# Mutating a nanobody against a bacterial DUF3427 domain

The surface this nanobody covers on a bacterial DUF3427 domain-containing protein is a patchwork of short helices, strands and loops, with greasy side chains scattered among polar and charged ones. The structures and rankings here are all computer predictions, with nothing measured at the bench.

Target: MSSDKTNCPIFVNYHKSDDISGTTKYKDGFINKFEFQWMSKSKRTLKSPDVITIRENKIRLPLFIKKSNDEGTDFYYMGDVQPIDSSFKNDKLKDDKGKDVNVVTLVFKMNVPVEDNLYNYLTEANI

Starting nanobody: QVQLVESGGGLVQPGRSLRLSCAASGYTISYGTMAWYRQAPGKQRELVASINTDGTPKYADSVKGRFTISRDNGKNTVYLQMNSLKPEDTAVYYCNVYGFGYWGQGTQVTVSS

This is the structural model for those sequences.
Amino acid sequence: MSSDKTNCPIFVNYHKSDDISGTTKYKDGFINKFEFQWMSKSKRTLKSPDVITIRENKIRLPLFIKKSNDEGTDFYYMGDVQPIDSSFKNDKLKDDKGKDVNVVTLVFKMNVPVEDNLYNYLTEANI
Amino acid sequence: QVQLVESGGGLVQPGRSLRLSCAASGYTISYGTMAWYRQAPGKQRELVASINTDGTPKYADSVKGRFTISRDNGKNTVYLQMNSLKPEDTAVYYCNVYGFGYWGQGTQVTVSS
Repeated sequence: MSSDKTNCPIFVNYHKSDDISGTTKYKDGFINKFEFQWMSKSKRTLKSPDVITIRENKIRLPLFIKKSNDEGTDFYYMGDVQPIDSSFKNDKLKDDKGKDVNVVTLVFKMNVPVEDNLYNYLTEANI
Repeated sequence: QVQLVESGGGLVQPGRSLRLSCAASGYTISYGTMAWYRQAPGKQRELVASINTDGTPKYADSVKGRFTISRDNGKNTVYLQMNSLKPEDTAVYYCNVYGFGYWGQGTQVTVSS
């Protein structure tokens, strides 16, 4: 019996419900059309097994982005990404009680740059 | 590392104007939607204005016709021109990359007689 894992899909909800209320703490976002900064789940360090799996870059990393929950349930397939090894950092967020929680941030390089219209659509605000 | 620094706040009388600036470093503002929020004492932070990547602005109803968001990509700086200021505009004003958890420290605007 084989249980080979051939990919690790990354799902991002680009605009969290807190964006309108101005409480967004999350560090997921496009740097430009070629680079997407991604933040791990809470309680992660550079030694966390899931972070190590991503950093090893031995399996496919397909990226899926939804603009927001208000735009339906479908994700856009952004293509596969490559982690930039030099970008991995230990970082912190405040939890609901104001305490620091460990996270990891890193930058994914897009294999294919995001098309202009899709990029603008994903990044625009709704007031 | 992304840093946003707001400036231009102050104490002004009703009917006067202020211009806020947000200088960004470690992030190119033309690659994102830039936003201004405000937070009055005891209230939740609220989105006031945004400027998307193609330069299209959007405004909250409470500030339409009085406030203008703009940017200078060469200076990597976002502005909020606030005209016809009212006491209700009193708040700390924050710059943010919309949908991205990078915030400035804020600049105080106080509108009172």

Numbering runs sequentially along each chain rather than following an antibody scheme. Mutations are always in the nanobody, and each design is compared with the parent sequence, the best so far.

## Glycine 101 to lysine

Q: What does lysine do in place of CDR3's Gly101?

A: The design ranks far lower. Glycine's backbone hydrogen bond to the target's Tyr26 disappears, and lysine only grazes target Lys27. The loop may lack room for a side chain here.

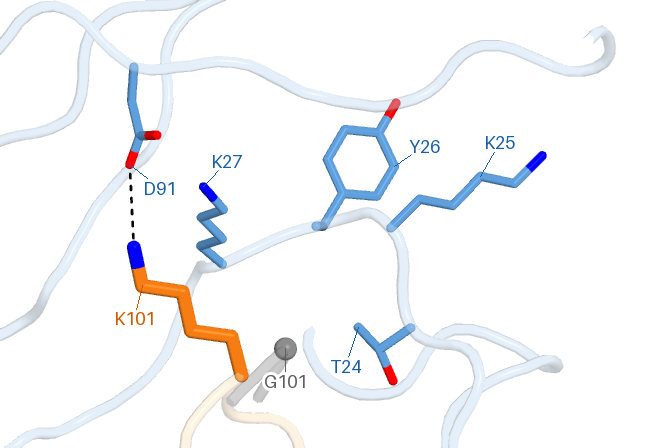
Glycine 101 to lysine near target Tyr26 and Lys27, with the old residue gray, the new orange and the target blue. These views use one predicted model apiece and draw its polar contacts as dashes; the text counts only contacts that most of the models share.

## Tyrosine 98 to phenylalanine

Q: What if CDR3's Tyr98 loses its hydroxyl?

A: The ranking holds about level, and the parent sequence stays. The ring still lies against the target's His15, Asp19 and Ala125, trading Glu124 for Ile20, so the hydroxyl seems dispensable.

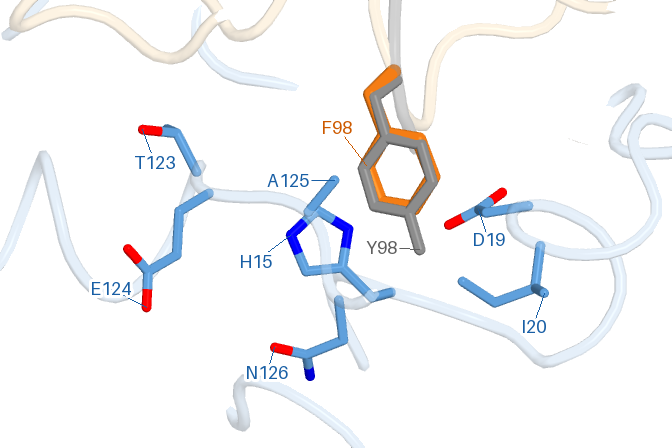
Tyrosine 98 to phenylalanine among target His15, Asp19, Ile20 and Ala125.

## Asparagine 52 to arginine, tyrosine 102 to leucine

Q: How does arginine in CDR2 fare with leucine in CDR3?

A: The pair scores far below the parent sequence. Arg52 gains a salt bridge to the target's Glu124, but nearby hydrogen bonds to Thr123, Asn120 and Ala125 vanish. Leu102 rests on target Lys27 and cannot make tyrosine's hydrogen bond to Gln37. Either mutation could be responsible.

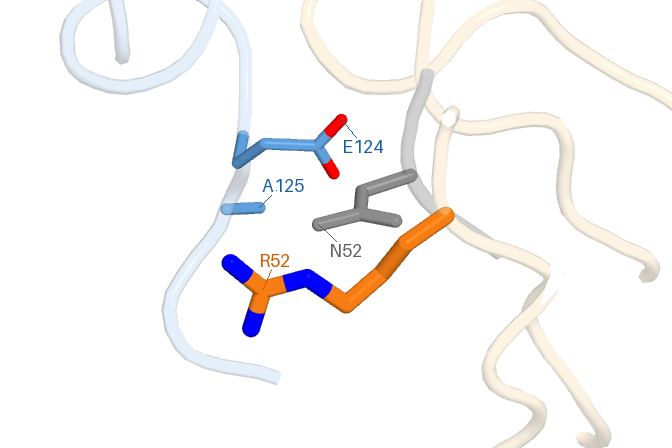
Asparagine 52 to arginine beside target Glu124 and Ala125.

## Glycine 101 to alanine

Q: What about just a methyl group at position 101?

A: This design ranks lower. Like lysine, alanine loses the backbone bond to target Tyr26, suggesting that this loop shape depends on glycine's small size or flexibility.

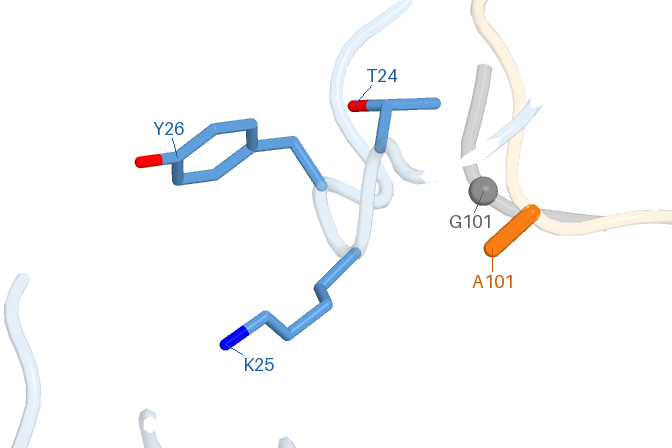
Glycine 101 to alanine near target Thr24, Lys25 and Tyr26.

## Glycine 99 to glutamate

Q: How does an acid do in place of CDR3's Gly99?

A: It is expected to be a weaker binder. Where glycine made only glancing contact, glutamate meets the target's His15 and forms a salt bridge with Lys25. However, the neighboring Phe100 comes off target Ile31, and partly burying a charge may also be costly.

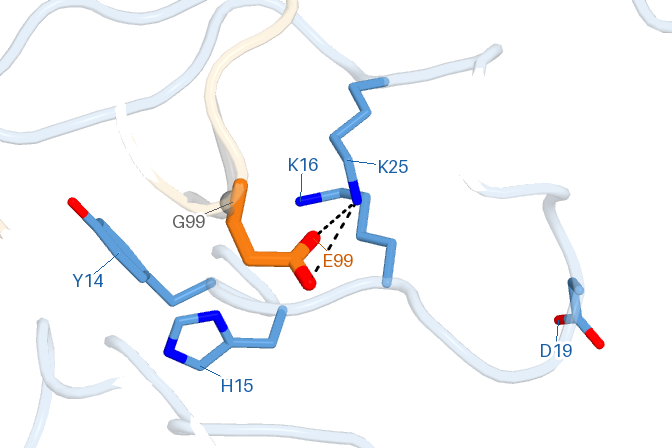
Glycine 99 to glutamate near target His15 and Lys25.

## Tyrosine 27 to serine, tyrosine 31 to phenylalanine

Q: What happens when both these CDR1 tyrosines change?

A: The design falls far below the parent sequence. Ser27 finds a hydrogen bond to the target's Glu35, and Phe31 extends its packing from Asn32 to Lys33 and Phe34. The cost may lie in CDR3, which loses contacts with target Lys27 and Gln37.

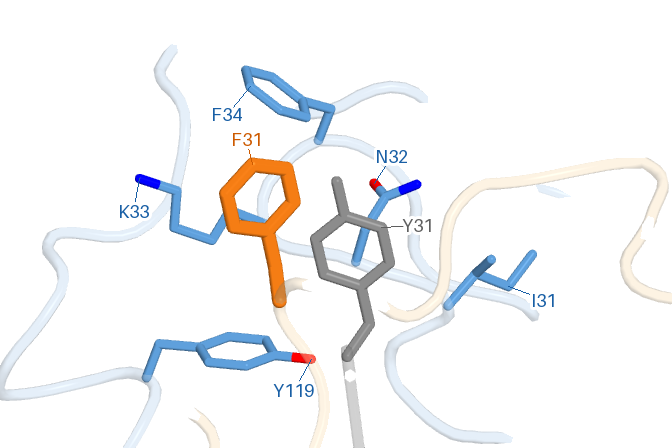
Tyrosine 31 to phenylalanine near target Asn32, Lys33 and Phe34.

## Lysine 58 to threonine, phenylalanine 100 to threonine

Q: What do threonines do at these CDR2 and CDR3 positions?

A: They rank far lower, with no reliable placement on the target. In the parent sequence, Lys58 hydrogen-bonds to the backbone of target Ala125 and leans on Ile127, while Phe100 covers Gly29, Ile31 and their neighbors. Threonine may be too short for one job or too polar for the other.

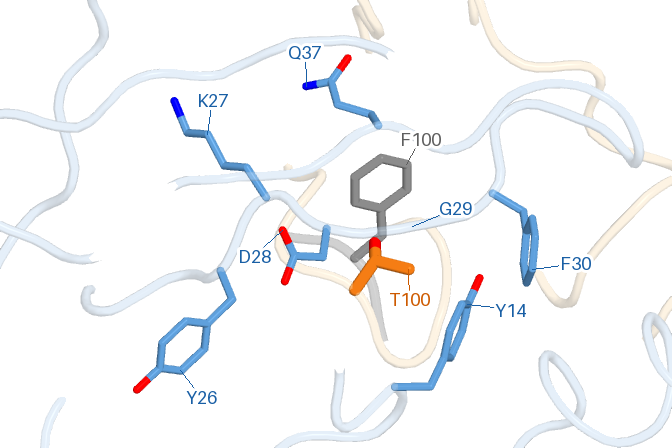
Phenylalanine 100 to threonine, with target Lys27, Asp28, Gly29 and Gln37.

## Tyrosine 31 to aspartate, lysine 58 to alanine

Q: How does an acid in CDR1 combine with alanine in CDR2?

A: A much weaker binder is predicted, and its position is uncertain. The mutations remove the ring that lay on the target's Asn32 and the lysine that reached Ala125, and their effects cannot be separated.

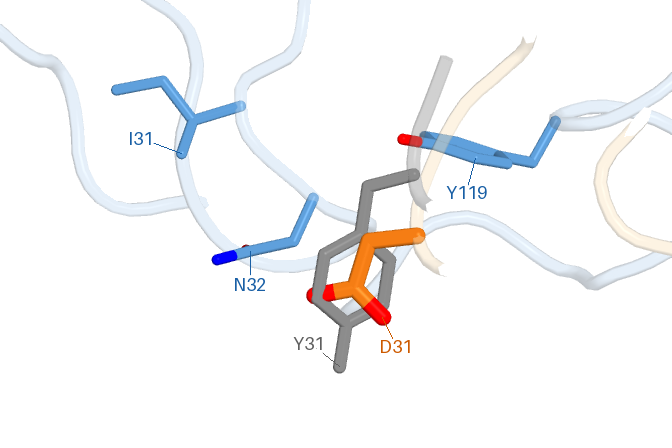
Tyrosine 31 to aspartate, with target Ile31, Asn32 and Tyr119.

## Tyrosine 102 to asparagine

Q: What if CDR3's Tyr102 becomes a smaller polar residue?

A: It scores far below the parent sequence. The hydrogen bond to target Gln37 goes, and Phe100 slips off Lys27, Ile31 and Gln37. Tyrosine's ring may help hold the loop in place.

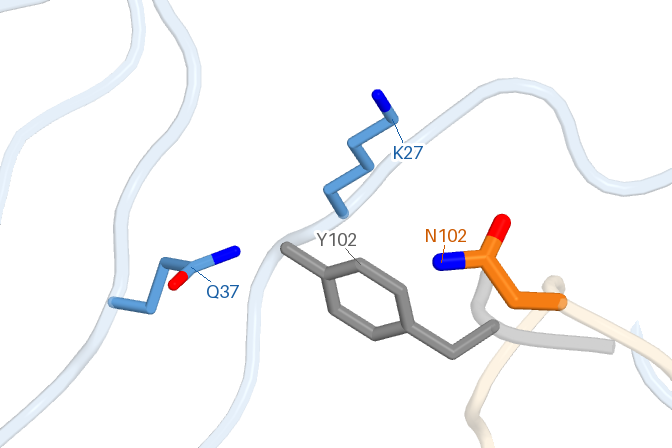
Tyrosine 102 to asparagine near target Lys27 and Gln37.

## Tyrosine 31 to asparagine, tyrosine 98 to methionine

Q: What comes of replacing a ring in both CDR1 and CDR3?

A: The ranking drops steeply, and the model cannot settle on a complex. Flexible methionine may substitute poorly for the ring between the target's His15 and Ala125, though losing the ring beside Asn32 could contribute.

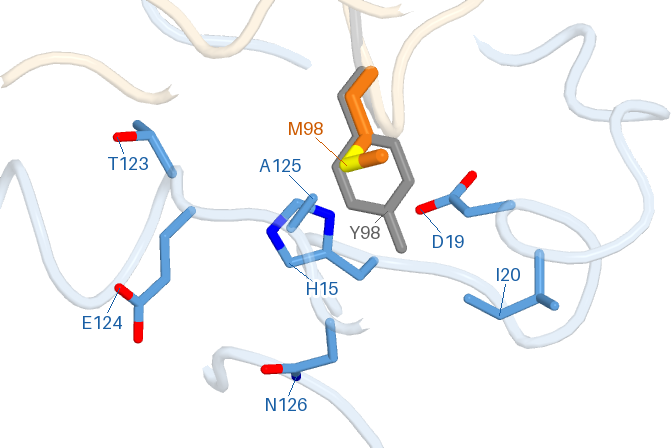
Tyrosine 98 to methionine, overlaid on the earlier pose, with target His15, Asp19 and Ala125.

## Glycine 99 to leucine, phenylalanine 100 to valine

Q: What if CDR3's bulk shifts back by one position?

A: This design ranks higher and becomes the parent sequence. Leu99 nestles against the target's Tyr14, His15 and Thr23, which plausibly suit a hydrophobic side chain. Val100 still covers target Gly29 and Ile31, and its backbone bonds to Gln37. The nanobody's Tyr27 also engages Ile31. The pair comes out ahead despite losing the hydrogen bonds from Gly101 and Tyr102.

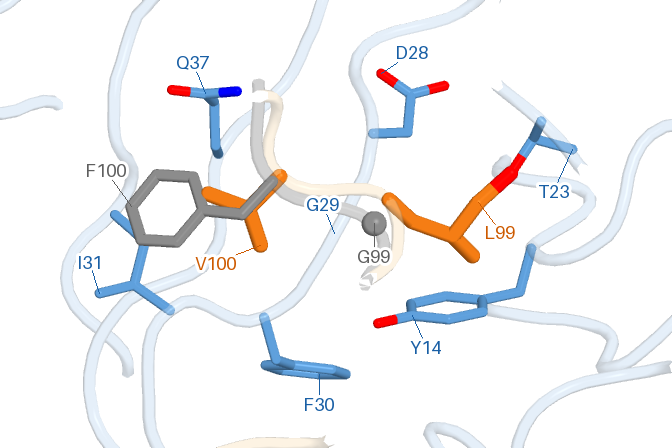
Glycine 99 to leucine and phenylalanine 100 to valine, the old binder overlaid on the new pose, with target Tyr14, Thr23, Ile31 and Gln37.

## Asparagine 52 to arginine, lysine 58 to valine

Q: What if CDR2's positive charge moves from position 58 to 52?

A: The result ranks far lower and has no dependable pose. In the new parent sequence, Lys58 adds a salt bridge with target Glu124 to its Ala125 and Ile127 contacts. Valine can make neither polar interaction, and arginine evidently does not compensate.

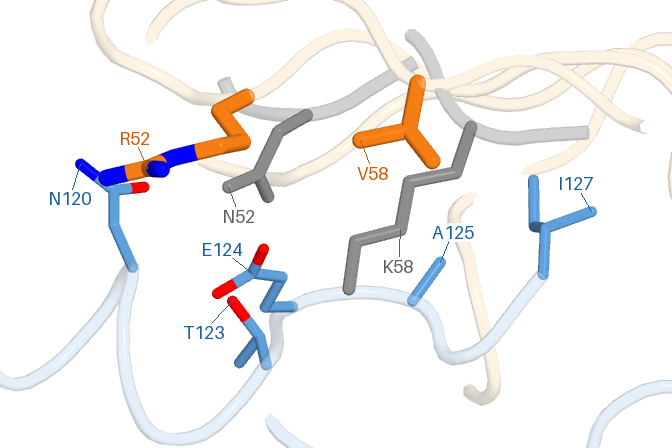
Asparagine 52 to arginine and lysine 58 to valine, with target Glu124, Ala125 and Ile127.

## Tyrosine 59 to histidine, tyrosine 102 to arginine

Q: How do these swaps in CDR2 and CDR3 fare?

A: They score below the parent sequence. Old and new residues alike only brush the target, position 59 at Ile127 and position 102 around Ile31, so the contacts do not explain the drop.

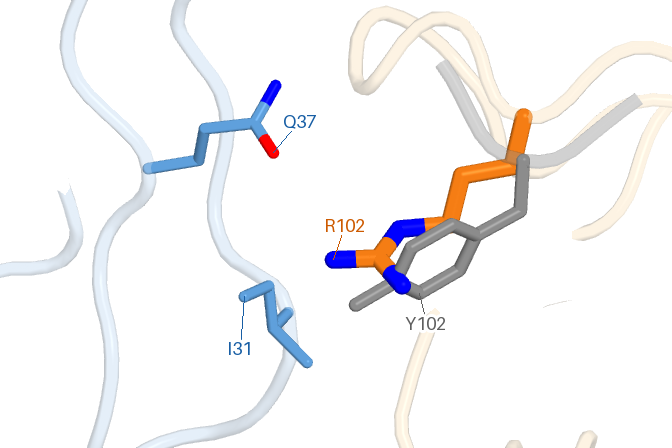
Tyrosine 102 to arginine near target Ile31 and Gln37.

## Leucine 99 to phenylalanine

Q: What does an aromatic ring do at CDR3 position 99?

A: The design is expected to be a weaker binder. Phenylalanine keeps the target's Tyr14 and His15 but loses Thr23, and the adjacent Tyr98 comes away from His15. Leucine's branched shape probably fits better.

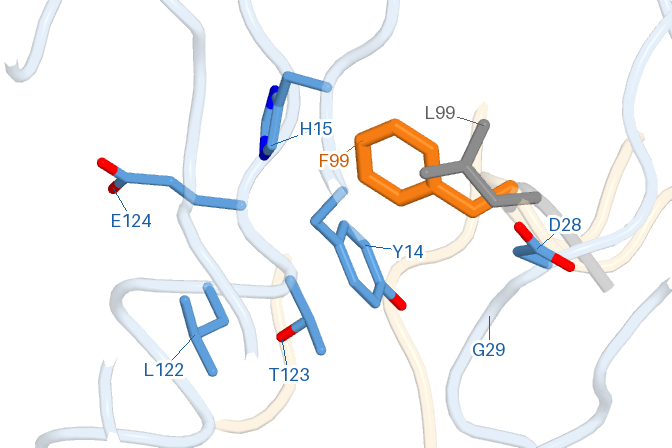
Leucine 99 to phenylalanine beside target Tyr14 and His15.

## Threonine 33 to valine, threonine 53 to tyrosine

Q: What happens when these CDR1 and CDR2 threonines are replaced?

A: The design scores above the parent sequence and takes its place. Val33 exchanges a hydrogen bond to the backbone of target Thr123 for packing against that residue. Thr53 touched the target's Tyr119 and bonded to Asn120, whereas the longer tyrosine spans Lys33, Asp116 and Tyr119 and bonds to Asp116. The nanobody's Asp54 takes over at Asn120, and Asn52 bonds to the Ala125 backbone. Broader coverage of this helix may explain the pair's gain.

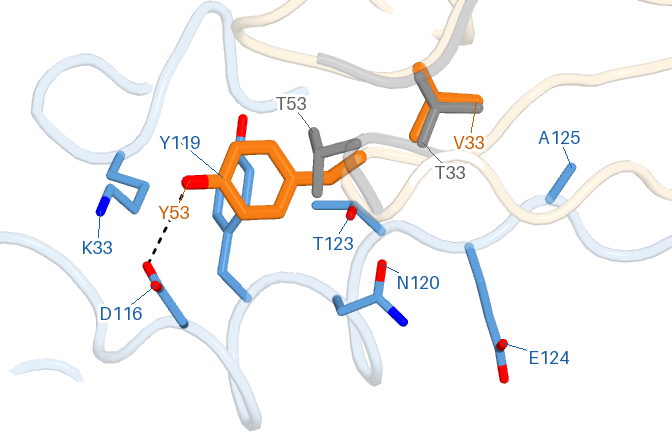
Threonine 33 to valine and threonine 53 to tyrosine, with target Asp116, Tyr119, Asn120 and Thr123.

## Glycine 32 to tryptophan, tyrosine 53 to asparagine

Q: What if CDR1 gains a ring while CDR2 loses one?

A: This ranks far lower. Trp32 reaches the target's Phe30 backbone and Ile31, but the nanobody's Tyr27 loses its hydrogen bond to Ile31. Asn53 gives up tyrosine's hold on target Asp116 and merely skims Tyr119 and Asn120. Crowding, lost coverage or both could be at work.

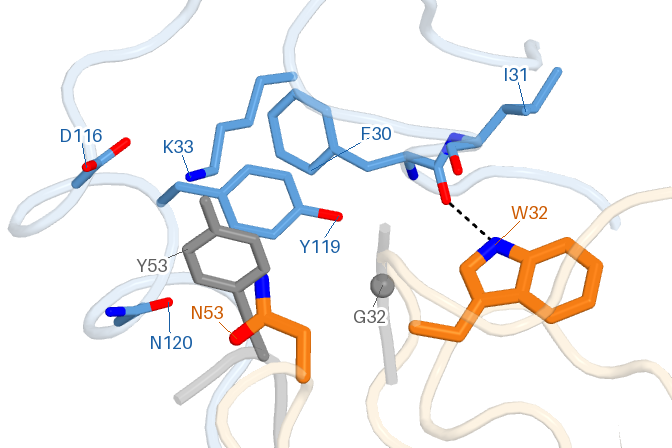
Glycine 32 to tryptophan and tyrosine 53 to asparagine, with target Phe30, Ile31, Asp116 and Tyr119.

## Tyrosine 31 to aspartate

Q: What does this CDR1 mutation do on its own?

A: It ranks higher and is carried forward. Aspartate keeps tyrosine's packing on target Asn32 and its backbone bond to Tyr119, while the nanobody's Tyr53 adds contact with Asn120. These small differences do not clearly explain the gain. The result hints that removing Lys58 drove the earlier paired loss, although the parent sequence has changed since.

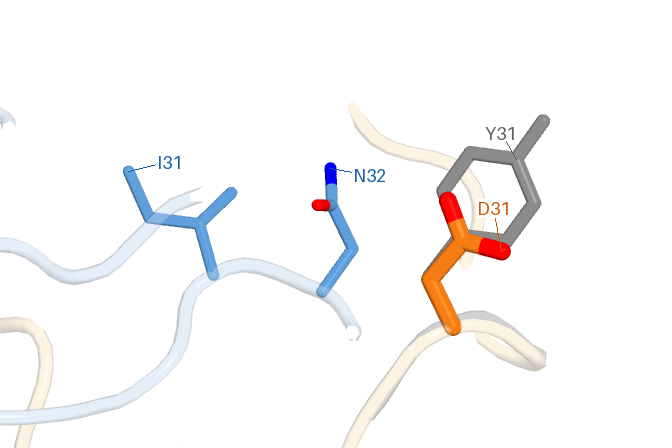
Tyrosine 31 to aspartate beside target Ile31 and Asn32.

## What this target wants from a binder

The best design carries Asp31, Val33, Tyr53, Leu99 and Val100. It ranks far above the start, with a confidently predicted interface.

Final nanobody: QVQLVESGGGLVQPGRSLRLSCAASGYTISDGVMAWYRQAPGKQRELVASINYDGTPKYADSVKGRFTISRDNGKNTVYLQMNSLKPEDTAVYYCNVYLVGYWGQGTQVTVSS

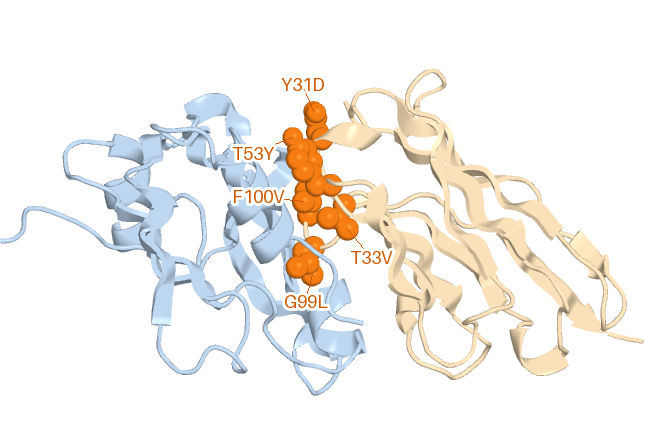
The final complex, with the target pale blue, the nanobody pale orange and the mutated side chains as orange spheres.

In CDR3, the predictions favor an aromatic ring at 98 between the target's His15 and Ala125, and leucine at 99 against Tyr14 and Thr23. Valine at 100, introduced with that leucine, covers target Gly29 and Ile31, beside the nanobody's Tyr27.

Along the target's Asp116 to Thr123 helix, they favor tyrosine at 53 together with valine at 33, supported by Asp54 and by a backbone bond from position 31, where aspartate is preferred. Lys58 is worth keeping for target Glu124, Ala125 and Ile127, since every design without it loses a reliable pose, though each also carries another mutation.

The predictions discourage glutamate or phenylalanine at 99 and, in the starting loop, replacing Gly101 or Tyr102. Arginine at 52 and tryptophan at 32 appear only in pairs that rank far lower. A new salt bridge is no guarantee of progress here, especially when neighboring contacts are lost.